Designing a minibinder for a zinc-finger-containing protein from Fimbriiglobus ruber

Target sequence: MSLFCPYCGSGAKLVLGRAIYADRWPNLSDKAFWACERYPTCDAYVGCHPGTETPLGRLANKELRGWKLKAHNSFDPLWKAKLAKRQREQGPDPKIRARGTGYQWLAGQLGIPVEQCHIGLFDADTCRRVVTLCEPYARRLHSRRAA

Starting binder sequence: QNYENLSNEEMLEVIEDMLDKFEELMSSSKFSSSSDAEKELDKLINEFMDVAYYANADSDDFIEVFDVLEPYMDEL

The two are predicted to dock like this:
Amino acid sequence: MSLFCPYCGSGAKLVLGRAIYADRWPNLSDKAFWACERYPTCDAYVGCHPGTETPLGRLANKELRGWKLKAHNSFDPLWKAKLAKRQREQGPDPKIRARGTGYQWLAGQLGIPVEQCHIGLFDADTCRRVVTLCEPYARRLHSRRAA
Amino acid sequence: QNYENLSNEEMLEVIEDMLDKFEELMSSSKFSSSSDAEKELDKLINEFMDVAYYANADSDDFIEVFDVLEPYMDEL
């Protein structure tokens, strides 16, 4: 499957992190990223699954990268709060099950198929919907930890 | 840890320390117990998420550290 930039329609090119961060983050210099062919004019890129050249999802510009972080920050605490129960149940893969149940719930809330419901696949508007939906619950979890 | 009152510079230092721990962990985890490595990686991700929550996760530095950790947020 060909990977295309969703902002300008160009293809994507595999680059090393030094092409994105120069010497700012030495730990990233040799990591693989997929970047828009027009990078840095078009600032879209995405990282890869560990040890592969498989992109995590769609190429993301700075706005989307920020929204994906906010989406994870608001959503992930919800399924992680249930992880201890899954571990006590001693069934298989408690983390995978807790995260999977979380994404099933999220897909229902967003009105999308569960197989399309992963933050790496979302555009900025969908990430914003995730934040709006999840932040009240995440805030309560953070408040209990801070108190 | 309580991250509410750290300056942006202090938060960057915390983040840089996390990246160093991440690289050390990933170097060793390829040759050691995956259960212990998974636990330590979870700790690092949780610490980053706490820092990002209180720092209002808008700065370029946090977004770039997210680039490092994103592969592991949905895989582990």
């Amino acid at each position: 499957m060909s990977l295309f930039c969703p902002y300008c329609g160009s293809g994507a090119k595999l680059v090393l992190g030094r092409a994105i961060y120069a010497d700012r983050w030495p730990n990233l210099s040799d990591k693989a990223f997929w970047a828009c062919e027009r990078y840095p004019t078009c600032d879209a890129y995405v990282g890869c699954h560990p040890g592969t050249e498989t992109p995590l999802g769609r190429l993301a510009n700075k706005e989307l990268r920020g929204w994906k972080l906010k989406a994870h920050n608001s959503f992930d605490p919800l399924w992680k709060a249930k992880l201890a129960k899954r571990q006590r149940e001693q069934g298989p893969d408690p983390k995978i099950r807790a995260r999977g149940t979380g994404y099933q719930w999220l897909a229902g809330q967003l009105g999308i198929p569960v197989e399309q419901c992963h933050i790496g696949l979302f555009d900025a508007d969908t990430c914003r919907r995730v934040v709006t939906l999840c932040e009240p619950y995440a805030r309560r979890l953070h408040s209990r930890r801070a108190a | 840890q309580n991250y509410e009152n750290l300056s942006n510079e202090e938060m960057l230092e915390v983040i840089e320390d996390m990246l160093d721990k991440f690289e050390e962990l990933m170097s060793s985890s390829k040759f050691s117990s995956s259960s212990d490595a998974e636990k330590e990686l979870d700790k690092l991700i949780n610490e980053f998420m706490d820092v990002a929550y209180y720092a209002n996760a808008d700065s370029d530095d946090f977004i770039e550290v997210f680039d490092v950790l994103e592969p592991y947020m949905d895989e582990l």

Every structure and outcome here comes from computation, not from a laboratory measurement.

Q: Are E4D and D58L together predicted to tighten or loosen the starting binder's grip on the target?

A: Loosen it, sharply. Both sit in binder loops, where Glu4 grazes target Ala146 and Asp58 forms a salt bridge with target Lys70. The variant cannot be placed reliably, perhaps because leucine cannot pair with that charge. The starting design remains the incumbent, the best so far.

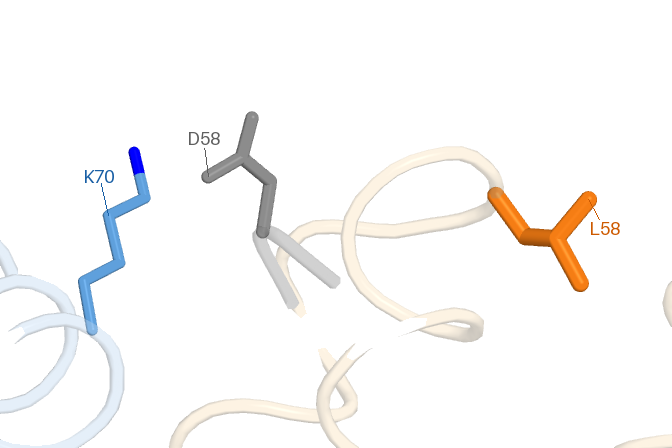
D58L near target Lys70, overlaid on the starting pose, with the old side chain gray, the new one orange and target residues blue. The close-ups each come from a single predicted structure, whose polar contacts are dashed; the text goes by what most predictions agree on, which may be fewer bonds.

Q: Does N46D represent an improvement in predicted binding?

A: No; it is neither better nor worse. In binder helix 3, Asn46 hydrogen-bonds to target Lys80. Aspartate makes this a salt bridge and also reaches target Arg145, but the added charge brings no evident benefit and is not kept.

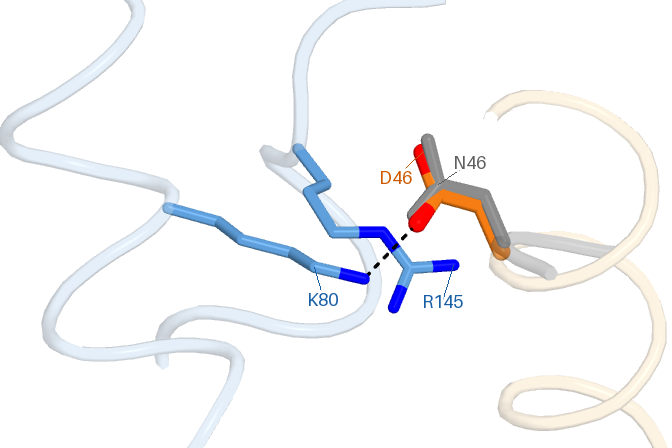
N46D with target Lys80 and Arg145.

Q: Following E4D alone, how does the binder compare with the incumbent?

A: It is predicted to bind comparably, so the incumbent stays. The shorter side chain gives up only a glancing contact with target Ala146. This points to D58L as the likely cause of the earlier loss.

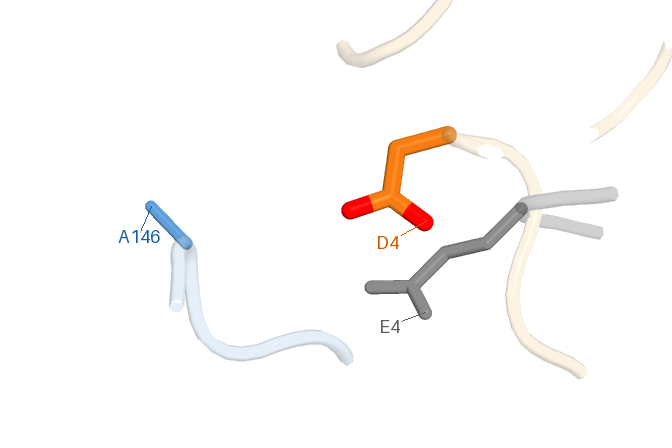
E4D with target Ala146.

Q: Would L76R tighten or loosen the modelled grip?

A: Neither, likely. The binder's last residue, Leu76, only brushes target Arg99, and arginine finds no lasting partner. Leucine stays.

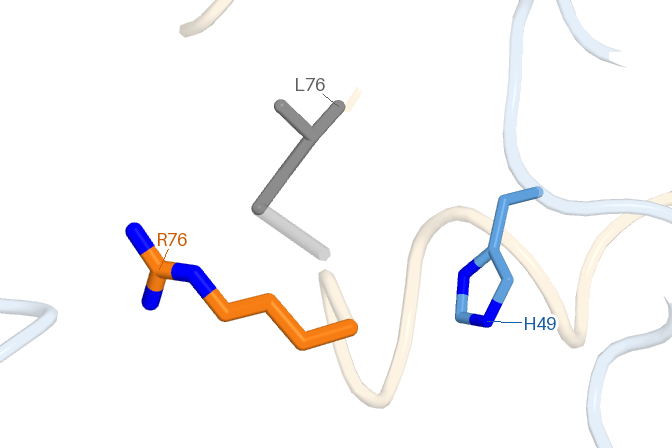
L76R near target His49, with the old binder overlaid on the new pose.

Q: Is E75L an improvement in predicted binding?

A: No; binding is about level. In the binder's tail, Glu75 hydrogen-bonds to target His49, while leucine makes no stable contact. That bond seems dispensable, and the incumbent stands.

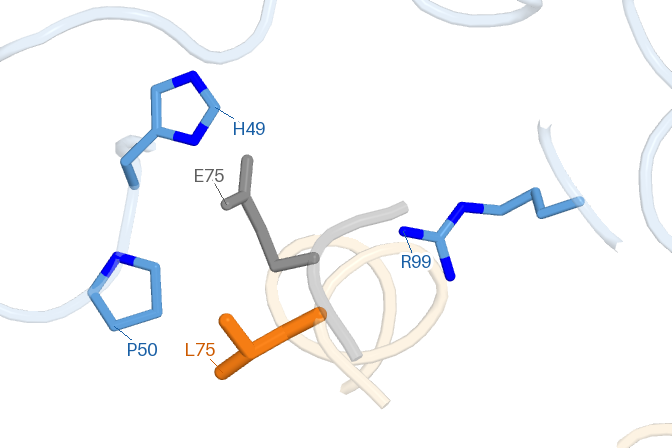
E75L with target His49, Pro50 and Arg99.

Q: After L19A, D42N, E70D and L76I, how does the binder compare?

A: It is expected to bind comparably, and none is kept. In binder helix 1, Ala19 still meets target Trp25. In helix 4, Asp70 preserves the packing on target Leu56 and the salt bridge with target Lys68. Binder Asn42, in helix 3, loses the salt bridge with target Lys95, and binder Ile76 has no steady partner.

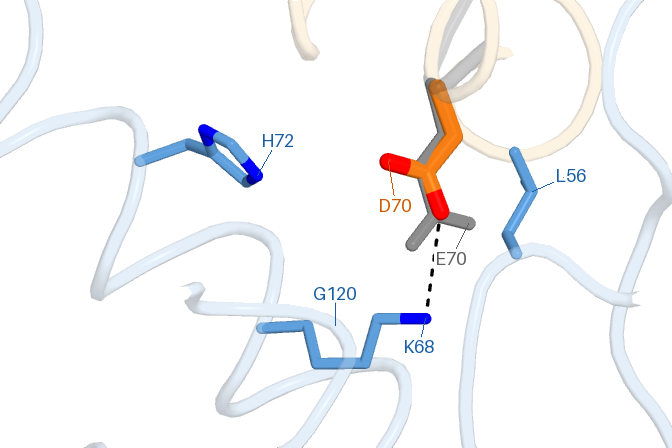
E70D with target Leu56, Lys68 and His72.

Q: Would D42N alone tighten or loosen the predicted grip?

A: Probably neither. The salt bridge with target Lys95 becomes a hydrogen bond, suggesting that charge is optional here. The incumbent is unchanged.

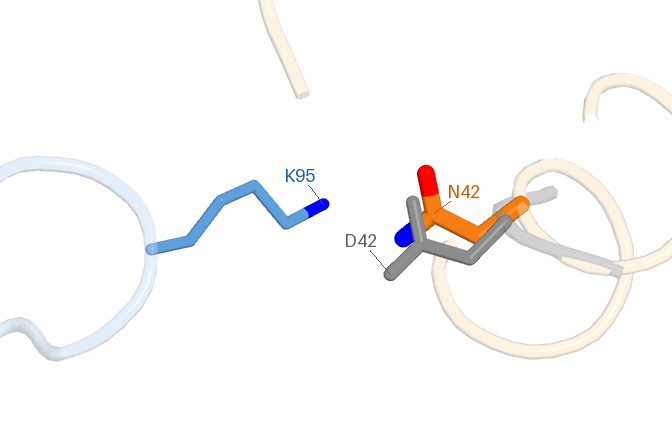
D42N with target Lys95.

Q: Does Y54F represent an improvement in predicted binding?

A: Yes, an improvement. In binder helix 3, Tyr54 only skims target His142 and Ala146, whereas phenylalanine packs against His142. Removing the hydroxyl may let the ring settle closer. Binder Glu4 also gains a salt bridge with target Arg139, and binder Asp50 a hydrogen bond to His142. This variant becomes the incumbent.

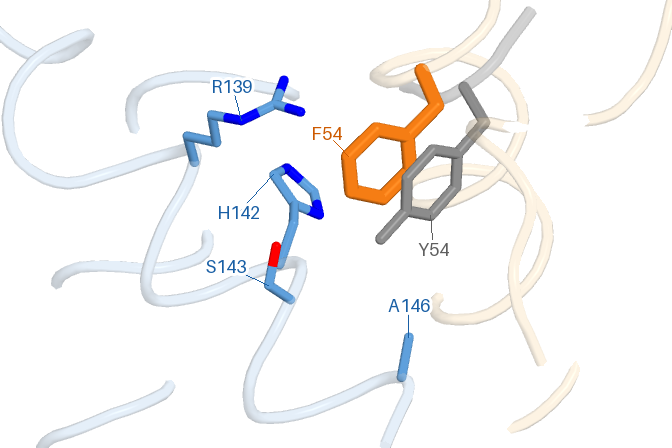
Y54F with target Arg139, His142, Ser143 and Ala146.

Q: Following E75Y, how does the binder compare with the incumbent?

A: Its predicted binding is similar. Binder Glu75 now rests against target Pro50, and tyrosine does the same. The substitution is set aside.

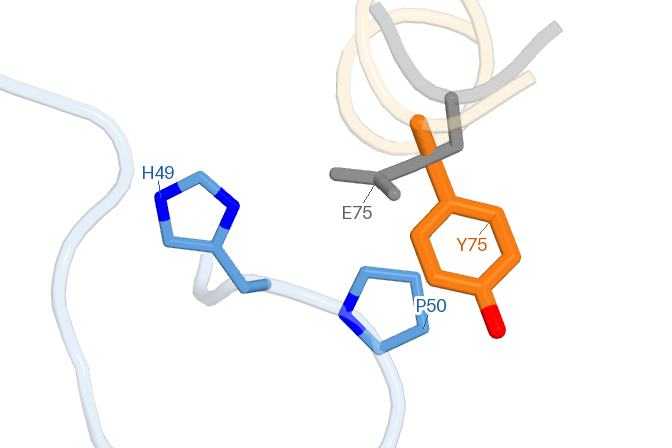
E75Y with target His49 and Pro50.

Q: Would N46D with F66L tighten or loosen the modelled grip?

A: Loosen it greatly, so both are dropped. Binder Asp46 again pairs with target Lys80. In binder helix 4, Phe66 lies against target Lys68, Leu69 and His72, but leucine misses His72. Binder Tyr53 also loses contacts with target Ala138 and Arg139. Since N46D was neutral on the starting design, the missing ring is the likelier cause.

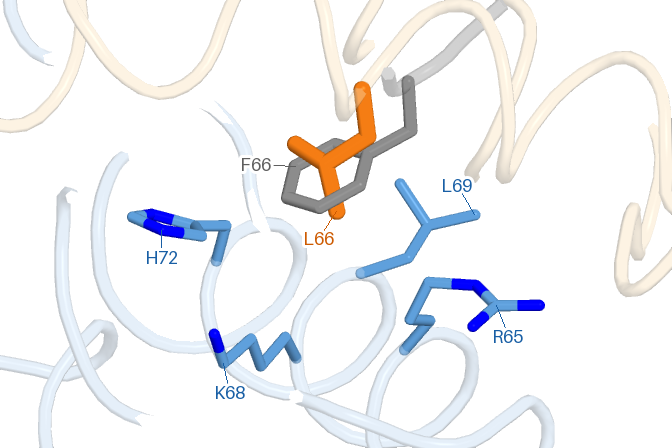
F66L with target Lys68, Leu69 and His72.

Q: Do L19Y, D67S, E70P and D74E improve predicted binding?

A: No, a large regression, with no dependable pose, and all are discarded. In the incumbent, Leu19 contacts target Trp25, Asp67 hydrogen-bonds to target Tyr21 and Tyr45, Glu70 pairs with target Lys68, and Asp74 in the tail touches target His118. Serine may fall short of the tyrosines, and proline may distort helix 4, but neither is tested alone.

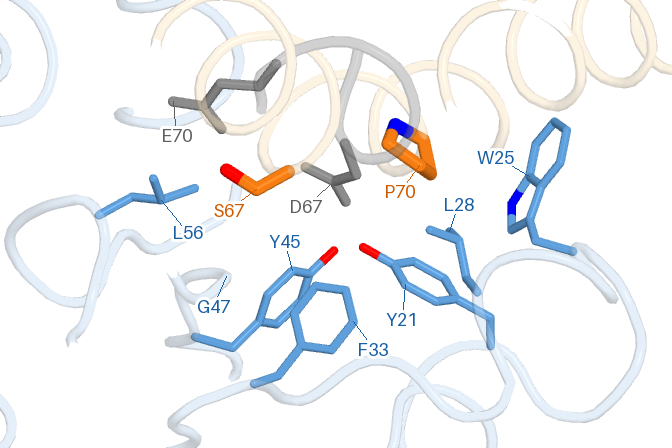
D67S and E70P with target Tyr21, Tyr45 and Leu56.

Q: After E23A, M49R, P71V and Y72K, how does the binder compare?

A: It is predicted to bind far worse, and the incumbent stays. Binder Glu23 (helix 1) had met target Asn27, Met49 (helix 3) target Asn73 and Asp76, Pro71 (helix 4) target Pro50 and Leu56, and Tyr72 (helix 4) target Pro50. Two positive charges replacing packing side chains could be costly, but without a reliable pose the cause is unresolved.

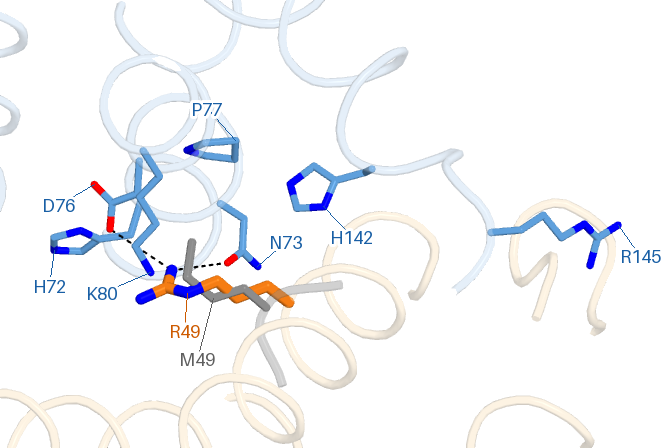
M49R with target His72, Asn73, Asp76 and Lys80.

Q: Would D50S with D74E tighten or loosen the predicted grip?

A: Neither, likely. In binder helix 3, Ser50 gives up a hydrogen bond to target His142 and a salt bridge with target Arg145. Binder Glu74 trades target His118 for Leu56, His72 and a salt bridge with Arg99. The changes may offset each other, or both may matter little. Neither is kept.

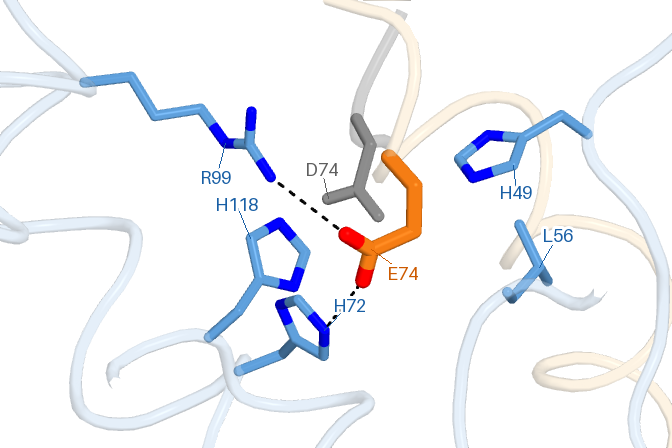
D74E with target Leu56, His72, Arg99 and His118.

Q: Do M49L, A52S, Y53F and E75Y improve predicted binding?

A: Yes, and all four enter the incumbent. Along binder helix 3, Leu49 adds target His72 to methionine's contacts, and Ser52 keeps target Leu69 while hydrogen-bonding to target Asn73. Binder Phe53 loses tyrosine's hydrogen bonds but still packs on target Asn73, Glu135, Ala138, Arg139 and His142. Binder Tyr75 stays on target Pro50. E75Y alone was neutral, so the gain probably arises in helix 3, though no single substitution can claim it.

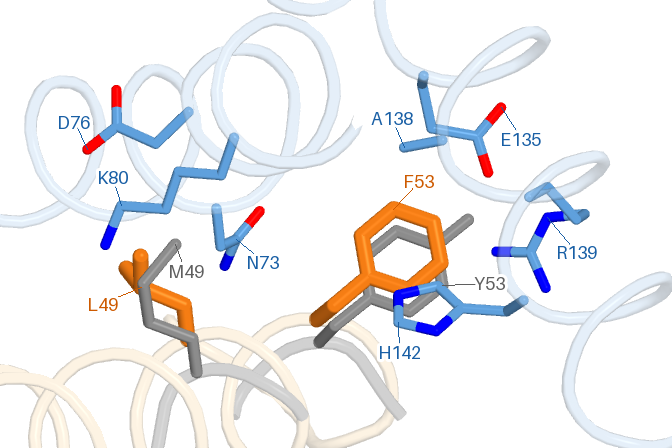
Y53F and M49L with target Asn73, Asp76, Glu135, Ala138, Arg139 and His142.

Q: Following L19V, F53L, F62A and E70K, how does the binder compare?

A: It is expected to bind much worse, has no trustworthy pose, and is dropped. Binder Leu19 had touched target Trp25, and binder Phe62, in helix 4, had grazed target Leu69. Plausible causes include removing the broadly packed ring of binder Phe53 and putting a positive charge at binder position 70, opposite target Lys68.

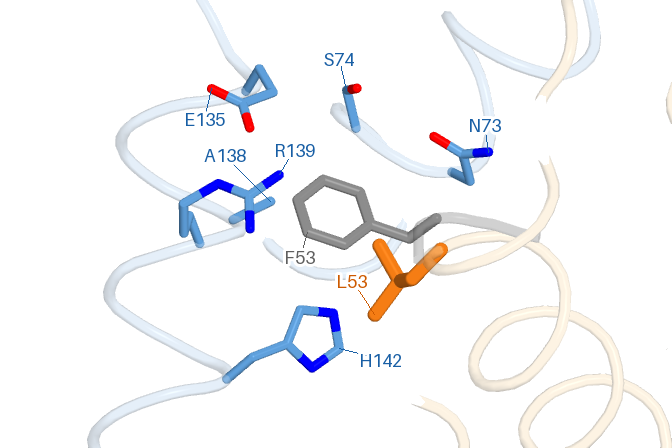
F53L, overlaid on the incumbent's pose, with target Asn73, Glu135, Ala138, Arg139 and His142.

Q: Would F66Y tighten or loosen the modelled grip?

A: Neither, it seems, and phenylalanine stays. Tyrosine retains the packing on target Lys68, Leu69 and His72 and adds a hydrogen bond to His72. Taken with the F66L variant, this suggests that the ring is what matters.

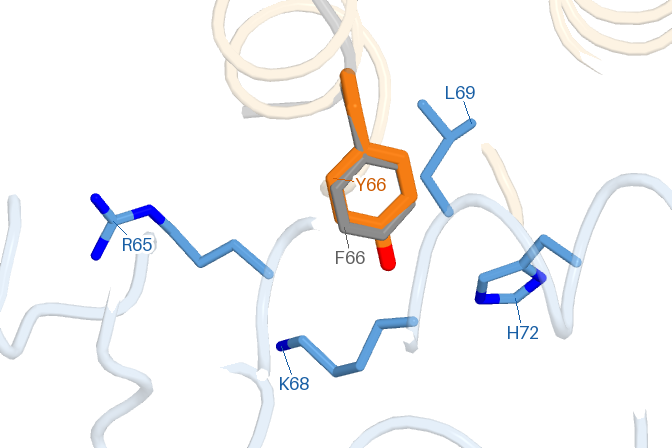
F66Y with target Lys68, Leu69 and His72.

Q: Do N46I, E64L, V68L and M73A improve predicted binding?

A: No, a regression, so the incumbent stands. Binder Ile46 cannot hydrogen-bond to target Lys80. In binder helix 4, Leu64 keeps some packing but forfeits a salt bridge with target Arg24 and a hydrogen bond to target Trp25. Binder Leu68 still meets target Leu28, while binder Ala73 loses target His72. Any of these losses may contribute.

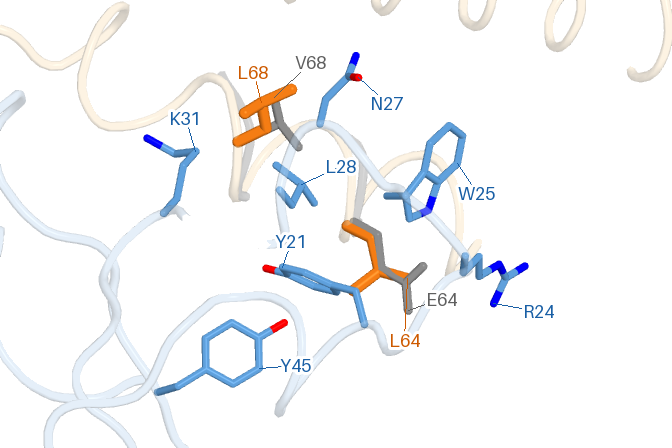
E64L and V68L with target Tyr21, Arg24, Trp25 and Leu28.

Q: After L19R and D50A, how does the binder compare?

A: It is predicted to bind better and becomes the incumbent. Binder Arg19 still lies against target Trp25 and adds a hydrogen bond to the backbone of target Arg24, as a long side chain with a polar tip can. Binder Ala50 packs on target His142, as aspartate did. Binder Met26 and Val65 gain contacts with target Asn27 and Trp25, respectively. The two substitutions' shares cannot be separated.

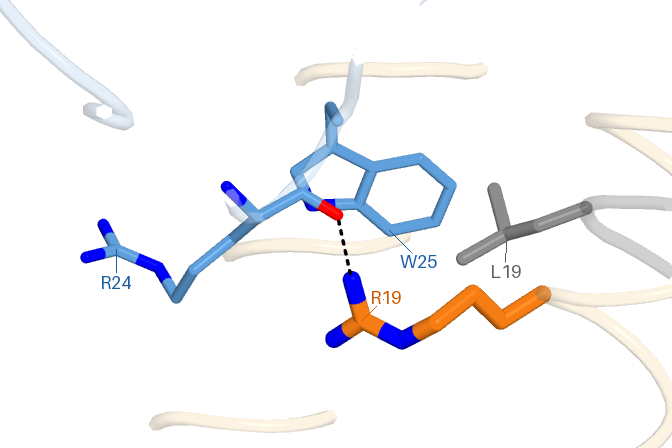
L19R with target Arg24 and Trp25.

The best design carries L19R, M49L, D50A, A52S, Y53F, Y54F and E75Y. It is predicted to bind far better than the start, with a confidently modelled interface.

Final binder sequence: QNYENLSNEEMLEVIEDMRDKFEELMSSSKFSSSSDAEKELDKLINEFLAVSFFANADSDDFIEVFDVLEPYMDYL

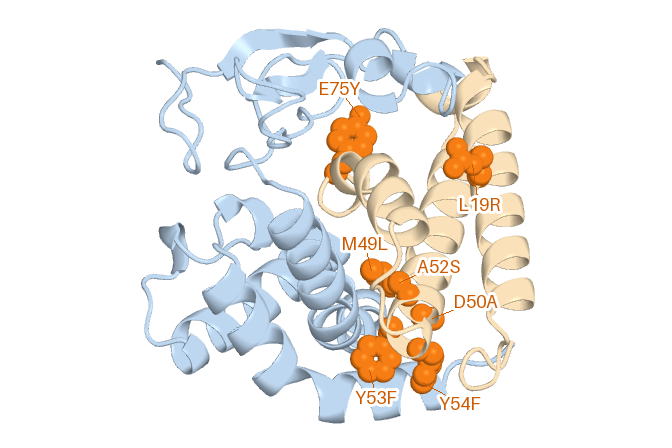
The final complex, with the target pale blue, the binder pale orange and side chains that differ from the start as orange spheres.

The predictions favor an interface carried by binder helices 3 and 4, with aromatic rings at position 53 against target residues from Glu135 to His142, at 54 against target His142, and at 66 against target Lys68, Leu69 and His72. At 54, phenylalanine is preferred to tyrosine. Leu49 with Ser52 near target Asn73, and Arg19 with Ala50, are favored as parts of combined changes.

They also favor keeping acidic side chains at binder positions 58, 64, 67 and 70, facing target Lys70, Arg24, the Tyr21 and Tyr45 pair, and Lys68, respectively, plus a polar partner for target Lys80 at 46. Binder positions 4, 42, 75 and 76 tolerate the substitutions tried. The changes to avoid are leucine at 58 or 66 and, on weaker evidence from larger combinations, leucine at 53 or 64, proline or lysine at 70, and positive charges at 49 and 72.